Scientist: The target is a DUF2007 domain-containing protein from a candidate division NC10 bacterium: MGFRDAYVTYDELHAERIRQVLEGAGIPCRLRSMRVAGYVGLNFGPLGEIRVLVPPPYAAKARRLIAQAMADGVLWRCGAPVEAG

The starting design is a 74-residue minibinder: SERERRIRLEKERITAYFSRKIERLYRRGEEWKAAVRAGDAFKGLSEADIDALVAKARRRLDRGMADDLRAAEQ

Modelled complex:
């Protein structure tokens, strides 16, 4: 089973809280940070970016849950959702 | 040698990057706890819960730094 981006933030604490919220709702979740090692040409996004990854079947649910959690004050409002295309 | 100098500089860059992230992590943790005390945010989240999240984030940063420093040796 693969994982795809559902959200992005630059805040490590925010990222861990998002994972906690998603896992609490039964959604498998992984976090990926941009690597800093000096491998030429290897760049998975802006420095400091943290991507929240979920399995594809959960992607829409994860985005809705994150948006609702922010509206309810469960999550701090920062970062951005990742849209297909 | 030039190779050894480049590796040393790369390690310094990696260390500086992670040091900034660690500093920000603890600062953000204190901000979140202050918000909880004020009743502003994080419904159902205690200060102890925030400390646990900070600890998880810190371990992830430590692991990432160790991995990147090891990779720089190649």
């Amino acid at each position: 089973m693969g994982f795809r981006d559902a959200y992005v933030t630059y805040d490590e604490l925010h990222a861990e809280r998002i994972r906690q919220v998603l896992e609490g709702a039964g959604i498998p979740c992984r976090l990926r940070s941009m690597r800093v090692a000096g491998y030429v040409g290897l760049n998975f996004g802006p420095l400091g970016e943290i991507r929240v990854l979920v399995p594809p079947p959960y992607a829409a649910k994860a985005r809705r849950l994150i948006a609702q959690a922010m509206a309810d004050g469960v999550l701090w409002r920062c970062g951005a959702p990742v849209e297909a295309g | 040698s030039e190779r050894e100098r480049r590796i040393r500089l790369e390690k310094e860059r990696i260390t500086a990057y992670f040091s900034r992230k660690i500093e920000r992590l603890y600062r953000r943790g204190e901000e979140w706890k202050a918000a909880v005390r004020a009743g502003d945010a994080f419904k159902g989240l205690s200060e102890a819960d925030i400390d646990a999240l900070v600890a998880k984030a810190r371990r992830r940063l430590d692991r990432g730094m160790a991995d990147d420093l090891r990779a720089a040796e190649q």

Where do they meet?

Colleague: The binder's two helices and connecting loop face a target helix spanning Glu12 to Gln20, plus nearby strands and loops, including Arg35 and Trp76. All structures and outcomes here are a model's predictions, plausible but unverified by measurement.

Scientist: After Leu61Tyr, in the second helix, does the binder hold the target more or less avidly?

Colleague: Less avidly, the model suggests. Both side chains rest against target Glu12, but binder Lys21 stops doing so. The larger ring may fit less comfortably.

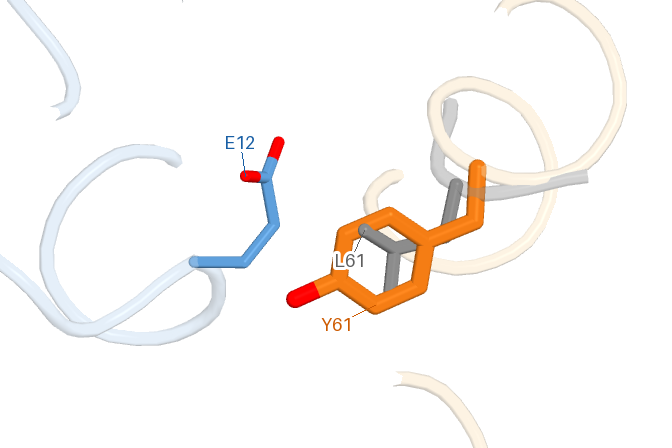
Leu61Tyr beside target Glu12, with the old side chain gray, the new one orange and target residues blue. Only one of the repeated predictions is pictured each time, with dashes for its possible hydrogen bonds; the discussion ignores those that don't recur across predictions.

Scientist: Does Phe42Pro, in the loop, compromise binding?

Colleague: No, it's a predicted improvement, and becomes the baseline. Proline gives up a backbone hydrogen bond to target Gly73, but keeps Trp76 and adds Val74, while binder Lys43 hydrogen-bonds to target Asp72's backbone. Its rigid ring may steady the loop.

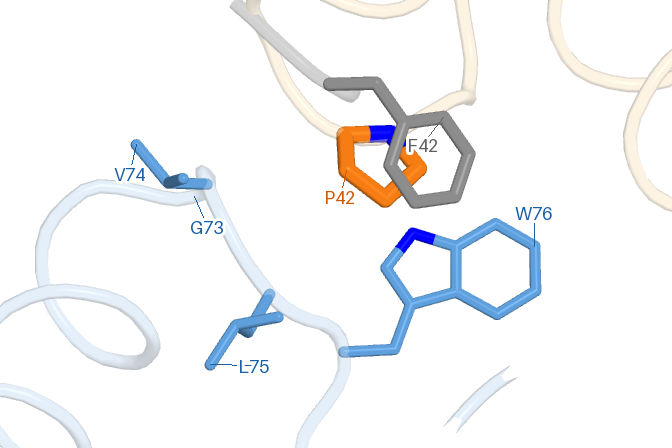
Phe42Pro with target Gly73, Val74, Leu75 and Trp76.

Scientist: What's your verdict on Arg24Lys, Pro42Met and Lys56Ala together?

Colleague: Unfavourable; predicted binding goes down. In the first helix, Lys24 swaps a salt bridge with target Asp11 for a hydrogen bond to Tyr10's backbone. Met42 recovers the Gly73 bond but loses Val74, and position 56 grazes Glu16 either way. No single change can be blamed.

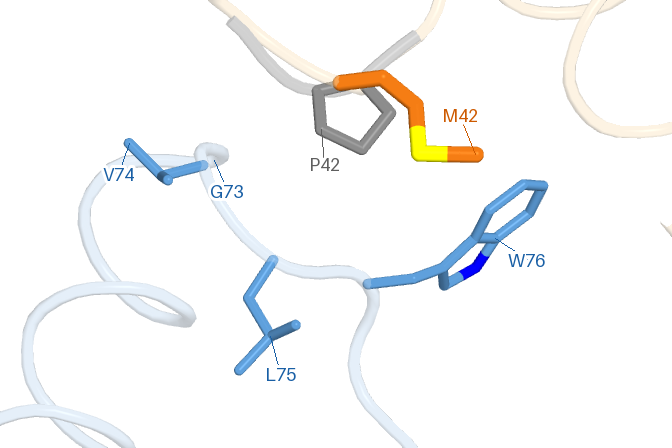
Pro42Met with target Gly73, Val74, Leu75 and Trp76.

Scientist: What's the likely effect of Asp49Val, in the second helix?

Colleague: A predicted gain, so it joins the baseline. Aspartate has no lasting contact, and valine only brushes target Arg17 and Gln20. However, binder residues 41 to 43 gain contacts along target Val74 to Trp76, so the benefit may come from seating the loop better.

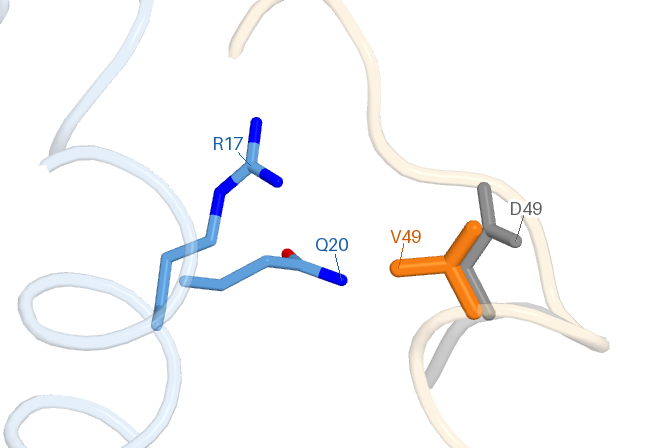
Asp49Val with target Arg17 and Gln20.

Scientist: How does Asp40Lys, in the loop, change affinity?

Colleague: It lowers predicted affinity sharply, leaving no reliable placement for the binder. Asp40 only skims target Trp76, which doesn't explain this. Reversing the charge might disturb the loop.

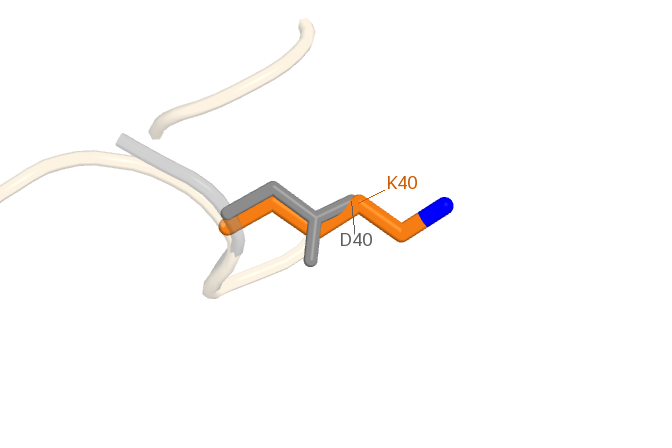
Asp40Lys, laid onto the baseline's pose, with no target residue close enough to draw.

Scientist: With Phe18Tyr, Arg24Lys and Asp40Lys, is binding more or less avid?

Colleague: Far less avid in the prediction, again without a dependable pose. Phe18 and Arg24, in the first helix, have no stable target contact in this baseline. Asp40Lys does comparable damage alone and could account for it.

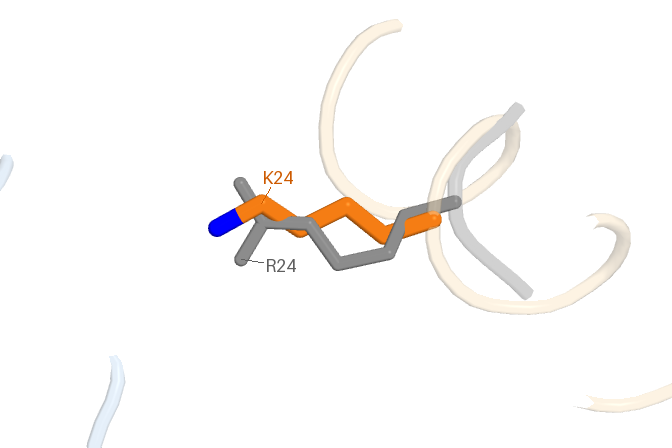
Arg24Lys, laid onto the baseline's pose, with no target residue near enough to show.

Scientist: Does Leu25Val, in the first helix, compromise binding?

Colleague: No, it's predicted to match the baseline, which stays. Valine keeps target Leu13 and adds Glu12, so a smaller hydrophobic side chain seems sufficient.

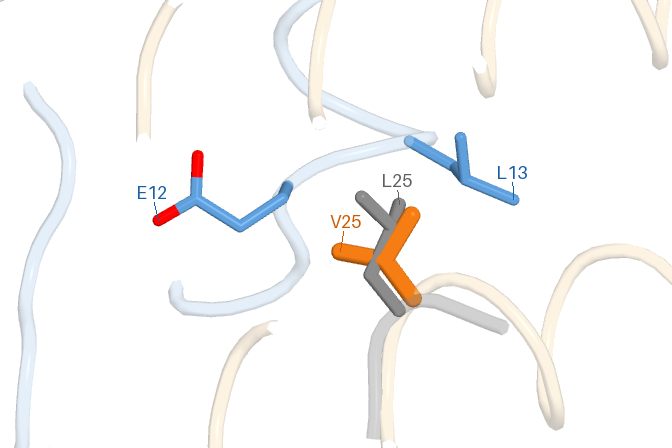
Leu25Val with target Glu12 and Leu13.

Scientist: How would you judge Glu10Asn, Leu45Thr and Leu61Arg?

Colleague: Unfavourably; computed binding falls. Asn10, in the first helix, loses faint contacts with target Ala37 and Val40. In the loop, Thr45 only grazes target Arg17, where leucine lies snugly. Arg61 gains a salt bridge to target Glu12, but binder Lys21 loses its own. Their separate effects are unclear.

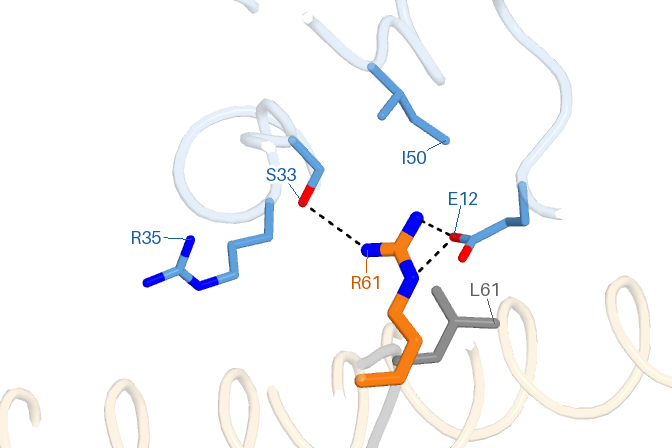
Leu61Arg with target Glu12, Ser33, Arg35 and Ile50.

Scientist: What should I expect from Phe18Tyr alone?

Colleague: Likely no real change in modelled binding, so it isn't kept. Tyrosine reaches target Val36, where phenylalanine has no persistent partner, but that contact apparently adds little.

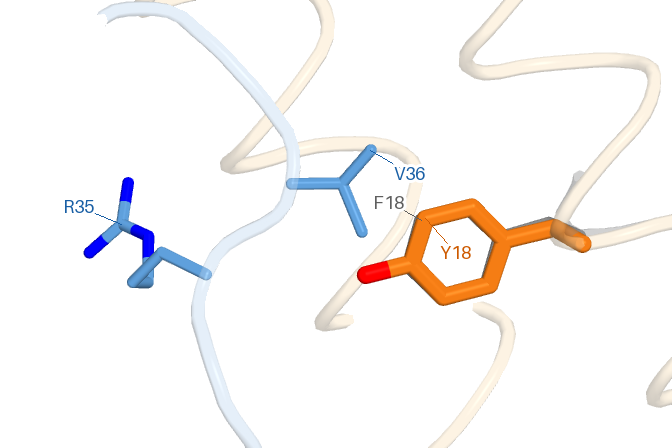
Phe18Tyr with target Arg35 and Val36.

Scientist: What does Tyr17Pro, in the first helix, do to affinity?

Colleague: Predicted affinity is about unchanged, and the baseline stands. Tyrosine's light contacts with target Leu47 and Gly48 vanish. Proline usually strains a helix, so this tolerance suggests the position contributes little.

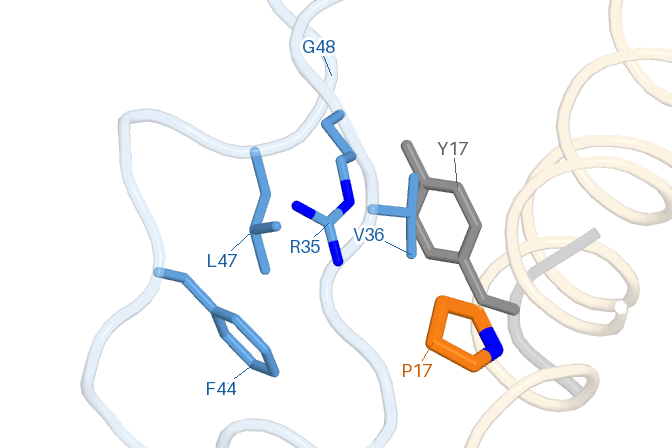
Tyr17Pro with target Arg35, Val36, Phe44, Leu47 and Gly48.

Scientist: After Arg13Lys, Lys56Met and Leu61Val, is binding more or less avid?

Colleague: Much less, by prediction, with no trustworthy pose. In the baseline, first-helix Arg13 has no regular partner, Lys56 skims target Glu16, and Leu61 leans on target Glu12. Shortening Leu61 may matter, but this candidate doesn't isolate it.

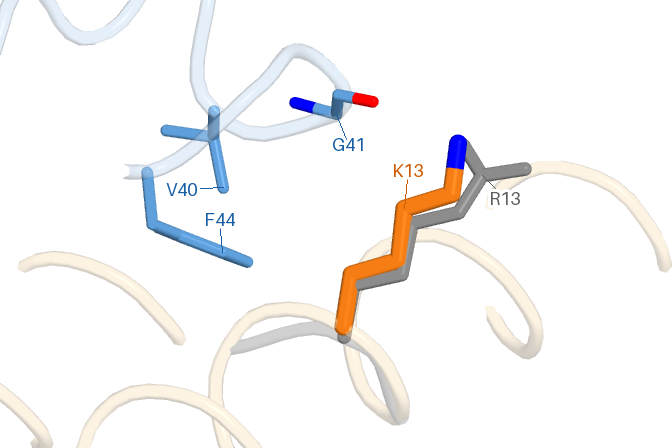
Arg13Lys, laid onto the baseline's pose, with target Val40, Gly41 and Phe44.

Scientist: Do Tyr17Thr, Arg24Lys and Gly44Asp compromise binding?

Colleague: No, they improve predicted binding, and all enter the baseline. Thr17 sheds tyrosine's faint contacts, and Lys24 brushes target Tyr10 and Asp11. In the loop, Asp44 forms a salt bridge with target Arg17, which glycine hardly reaches. Binder Arg28 also settles against target Leu13, Gly79 and Ala80, though binder Lys21 leaves Glu12. The new charge pair is a plausible contributor, but the credit belongs to the group.

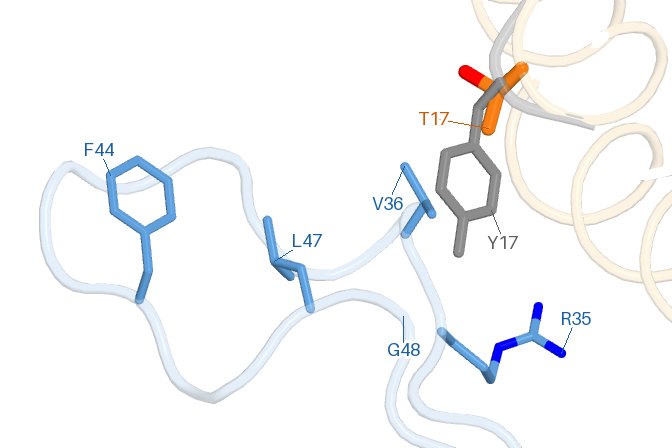
Tyr17Thr with target Arg35, Val36, Phe44, Leu47 and Gly48.

Scientist: And the verdict on Asp44Glu, Leu61Ile and Asp68Gln?

Colleague: Unfavourable; modelled binding drops. The longer Glu44 loses the bridge to target Arg17, and neutral Gln68, in the second helix, loses target Arg35 and Ala37. Ile61 still meets Glu12. The pose shifts and binder Arg28 loses its new contacts. The broken charge pairs may both contribute.

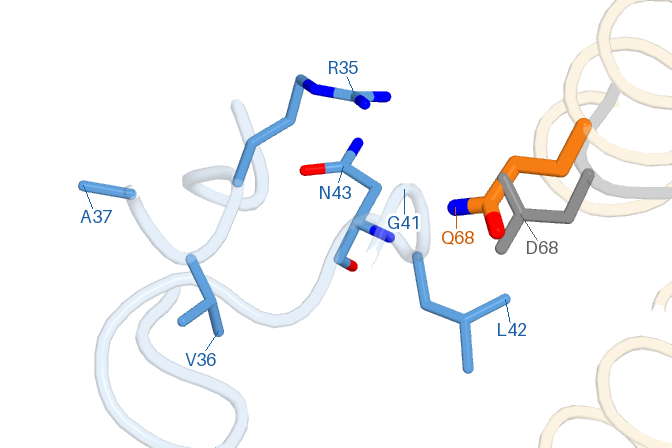
Asp68Gln with target Arg35, Val36, Ala37, Gly41, Leu42 and Asn43.

Scientist: What's the likely effect of Arg60Gln, in the second helix?

Colleague: A large predicted loss. Arginine forms salt bridges with target Glu12 and Glu16, hydrogen-bonds to Glu12's backbone and lies against Leu31. Glutamine merely grazes Glu16 and Arg19. This acidic patch seems to need a long, positive side chain, despite target Arg19's like charge nearby.

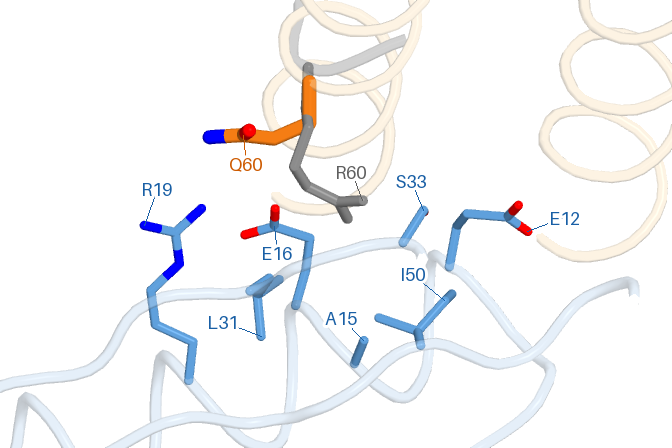
Arg60Gln with target Glu12, Ala15, Glu16, Arg19, Leu31, Ser33 and Ile50.

Scientist: How does Leu61Arg alone change affinity?

Colleague: Probably lowers it, according to the model. Arginine adds a salt bridge to leucine's contact with target Glu12, but the pose shifts and binder Arg28 leaves target Leu13, Gly79 and Ala80. Fit seems to matter more here than complementary charge.

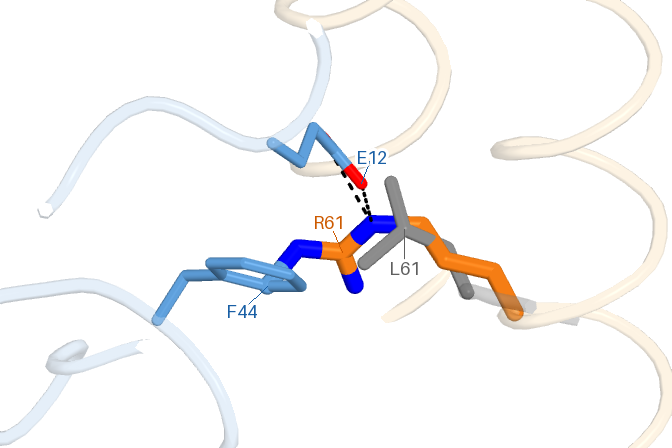
Leu61Arg with target Glu12 and Phe44.

Scientist: After Leu53Val, in the second helix, is binding more or less avid?

Colleague: Far less avid, the prediction says. Leucine spans target Glu16, Arg17 and Gln20, whereas valine meets Leu13 and Glu16. Binder Glu31 and Trp32 also lose target Pro81. Leucine's extra reach probably lets it cover the nonpolar stems of those polar side chains.

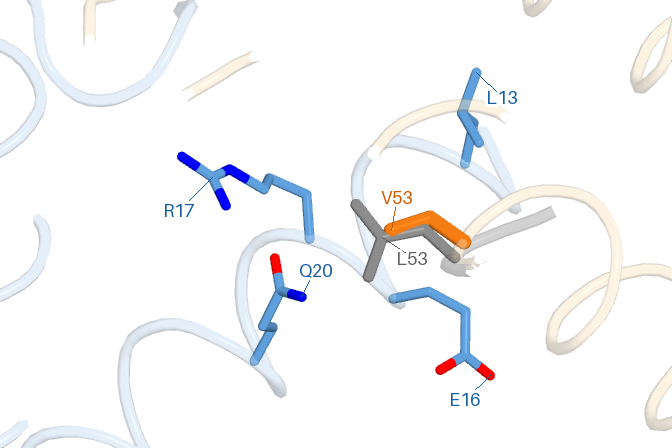
Leu53Val with target Leu13, Glu16, Arg17 and Gln20.

Scientist: Does Val54Thr, next door, compromise binding?

Colleague: Yes, in the model it does. Valine sits firmly against target Leu13, while threonine hardly meets it, and binder Arg28 loses Leu13 too. The shapes are similar, so the hydroxyl probably suits this hydrophobic spot poorly.

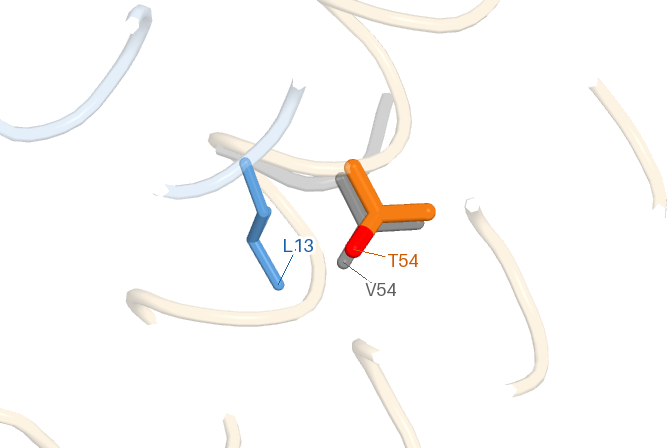
Val54Thr with target Leu13.

Scientist: What verdict would you give Lys24Tyr, Ala35Leu and Leu61His?

Colleague: Strongly unfavourable for predicted binding. Tyr24 grazes target Glu12 instead of Tyr10 and Asp11. Leu35, in the first helix, keeps target Trp76 but loses Pro81, and His61 trades packing against Glu12 for a hydrogen bond. The pose shifts, perhaps from added bulk, though the causes can't be separated.

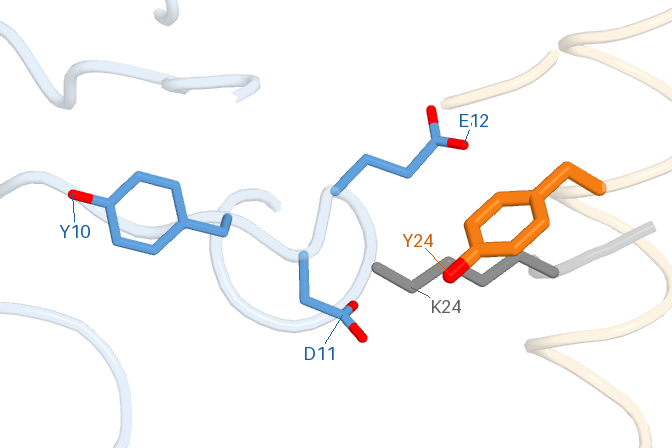
Lys24Tyr with target Tyr10, Asp11 and Glu12.

Scientist: What would Phe18His, Asp44Gly and Val49Thr likely do?

Colleague: Weaken predicted binding. Position 18 remains without a steady partner, Gly44 gives up the salt bridge to target Arg17, and Thr49 only brushes Arg17 and Gln20. The pose moves, and binder Arg28 again loses Leu13, Gly79 and Ala80. This is consistent with Asp44 helping, without proving it.

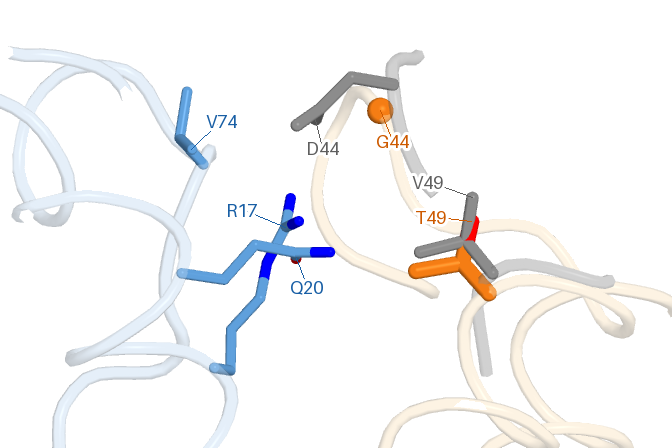
Asp44Gly and Val49Thr with target Arg17, Gln20 and Val74.

Scientist: Which design comes out best overall?

Colleague: The baseline carrying Tyr17Thr, Arg24Lys, Phe42Pro, Gly44Asp and Asp49Val, predicted to bind far better than the start: SERERRIRLEKERITATFSRKIEKLYRRGEEWKAAVRAGDAPKDLSEAVIDALVAKARRRLDRGMADDLRAAEQ

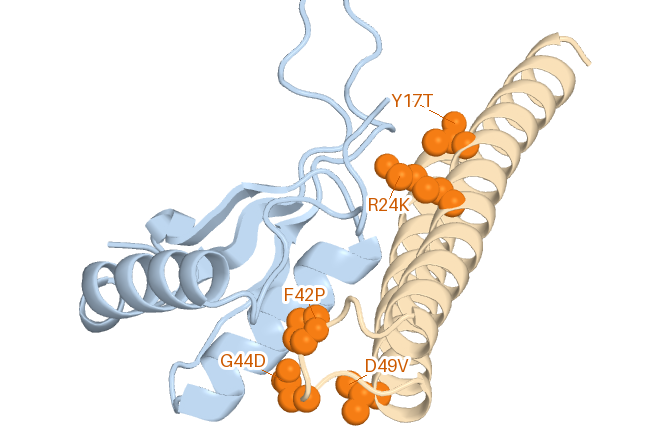
The final complex, with the target pale blue, the binder pale orange and side chains that differ from the start as orange spheres.

Scientist: So what does this target want from a binder?

Colleague: The predictions favour a long, positive Arg60 facing target Glu12 and Glu16, with hydrophobic Leu53 across Glu16, Arg17 and Gln20. Target Leu13 wants nonpolar company from Val54, Trp32 and leucine or valine at 25. Binder Arg28, Trp32 and Ala35 also engage the target loop around Pro81, and several weaker candidates lose contacts there.

The models prefer Pro42 against target Val74 and Trp76, valine over aspartate at 49, and leucine at 61. Aspartates at 44 and 68, facing target Arg17 and Arg35, look useful, though that evidence comes from combined changes. Binder positions 17 and 18 seem tolerant. The predictions argue against lysine at 40, shortening 53, a polar residue at 54, neutralising 60, and tyrosine or arginine at 61, even when arginine gains a salt bridge.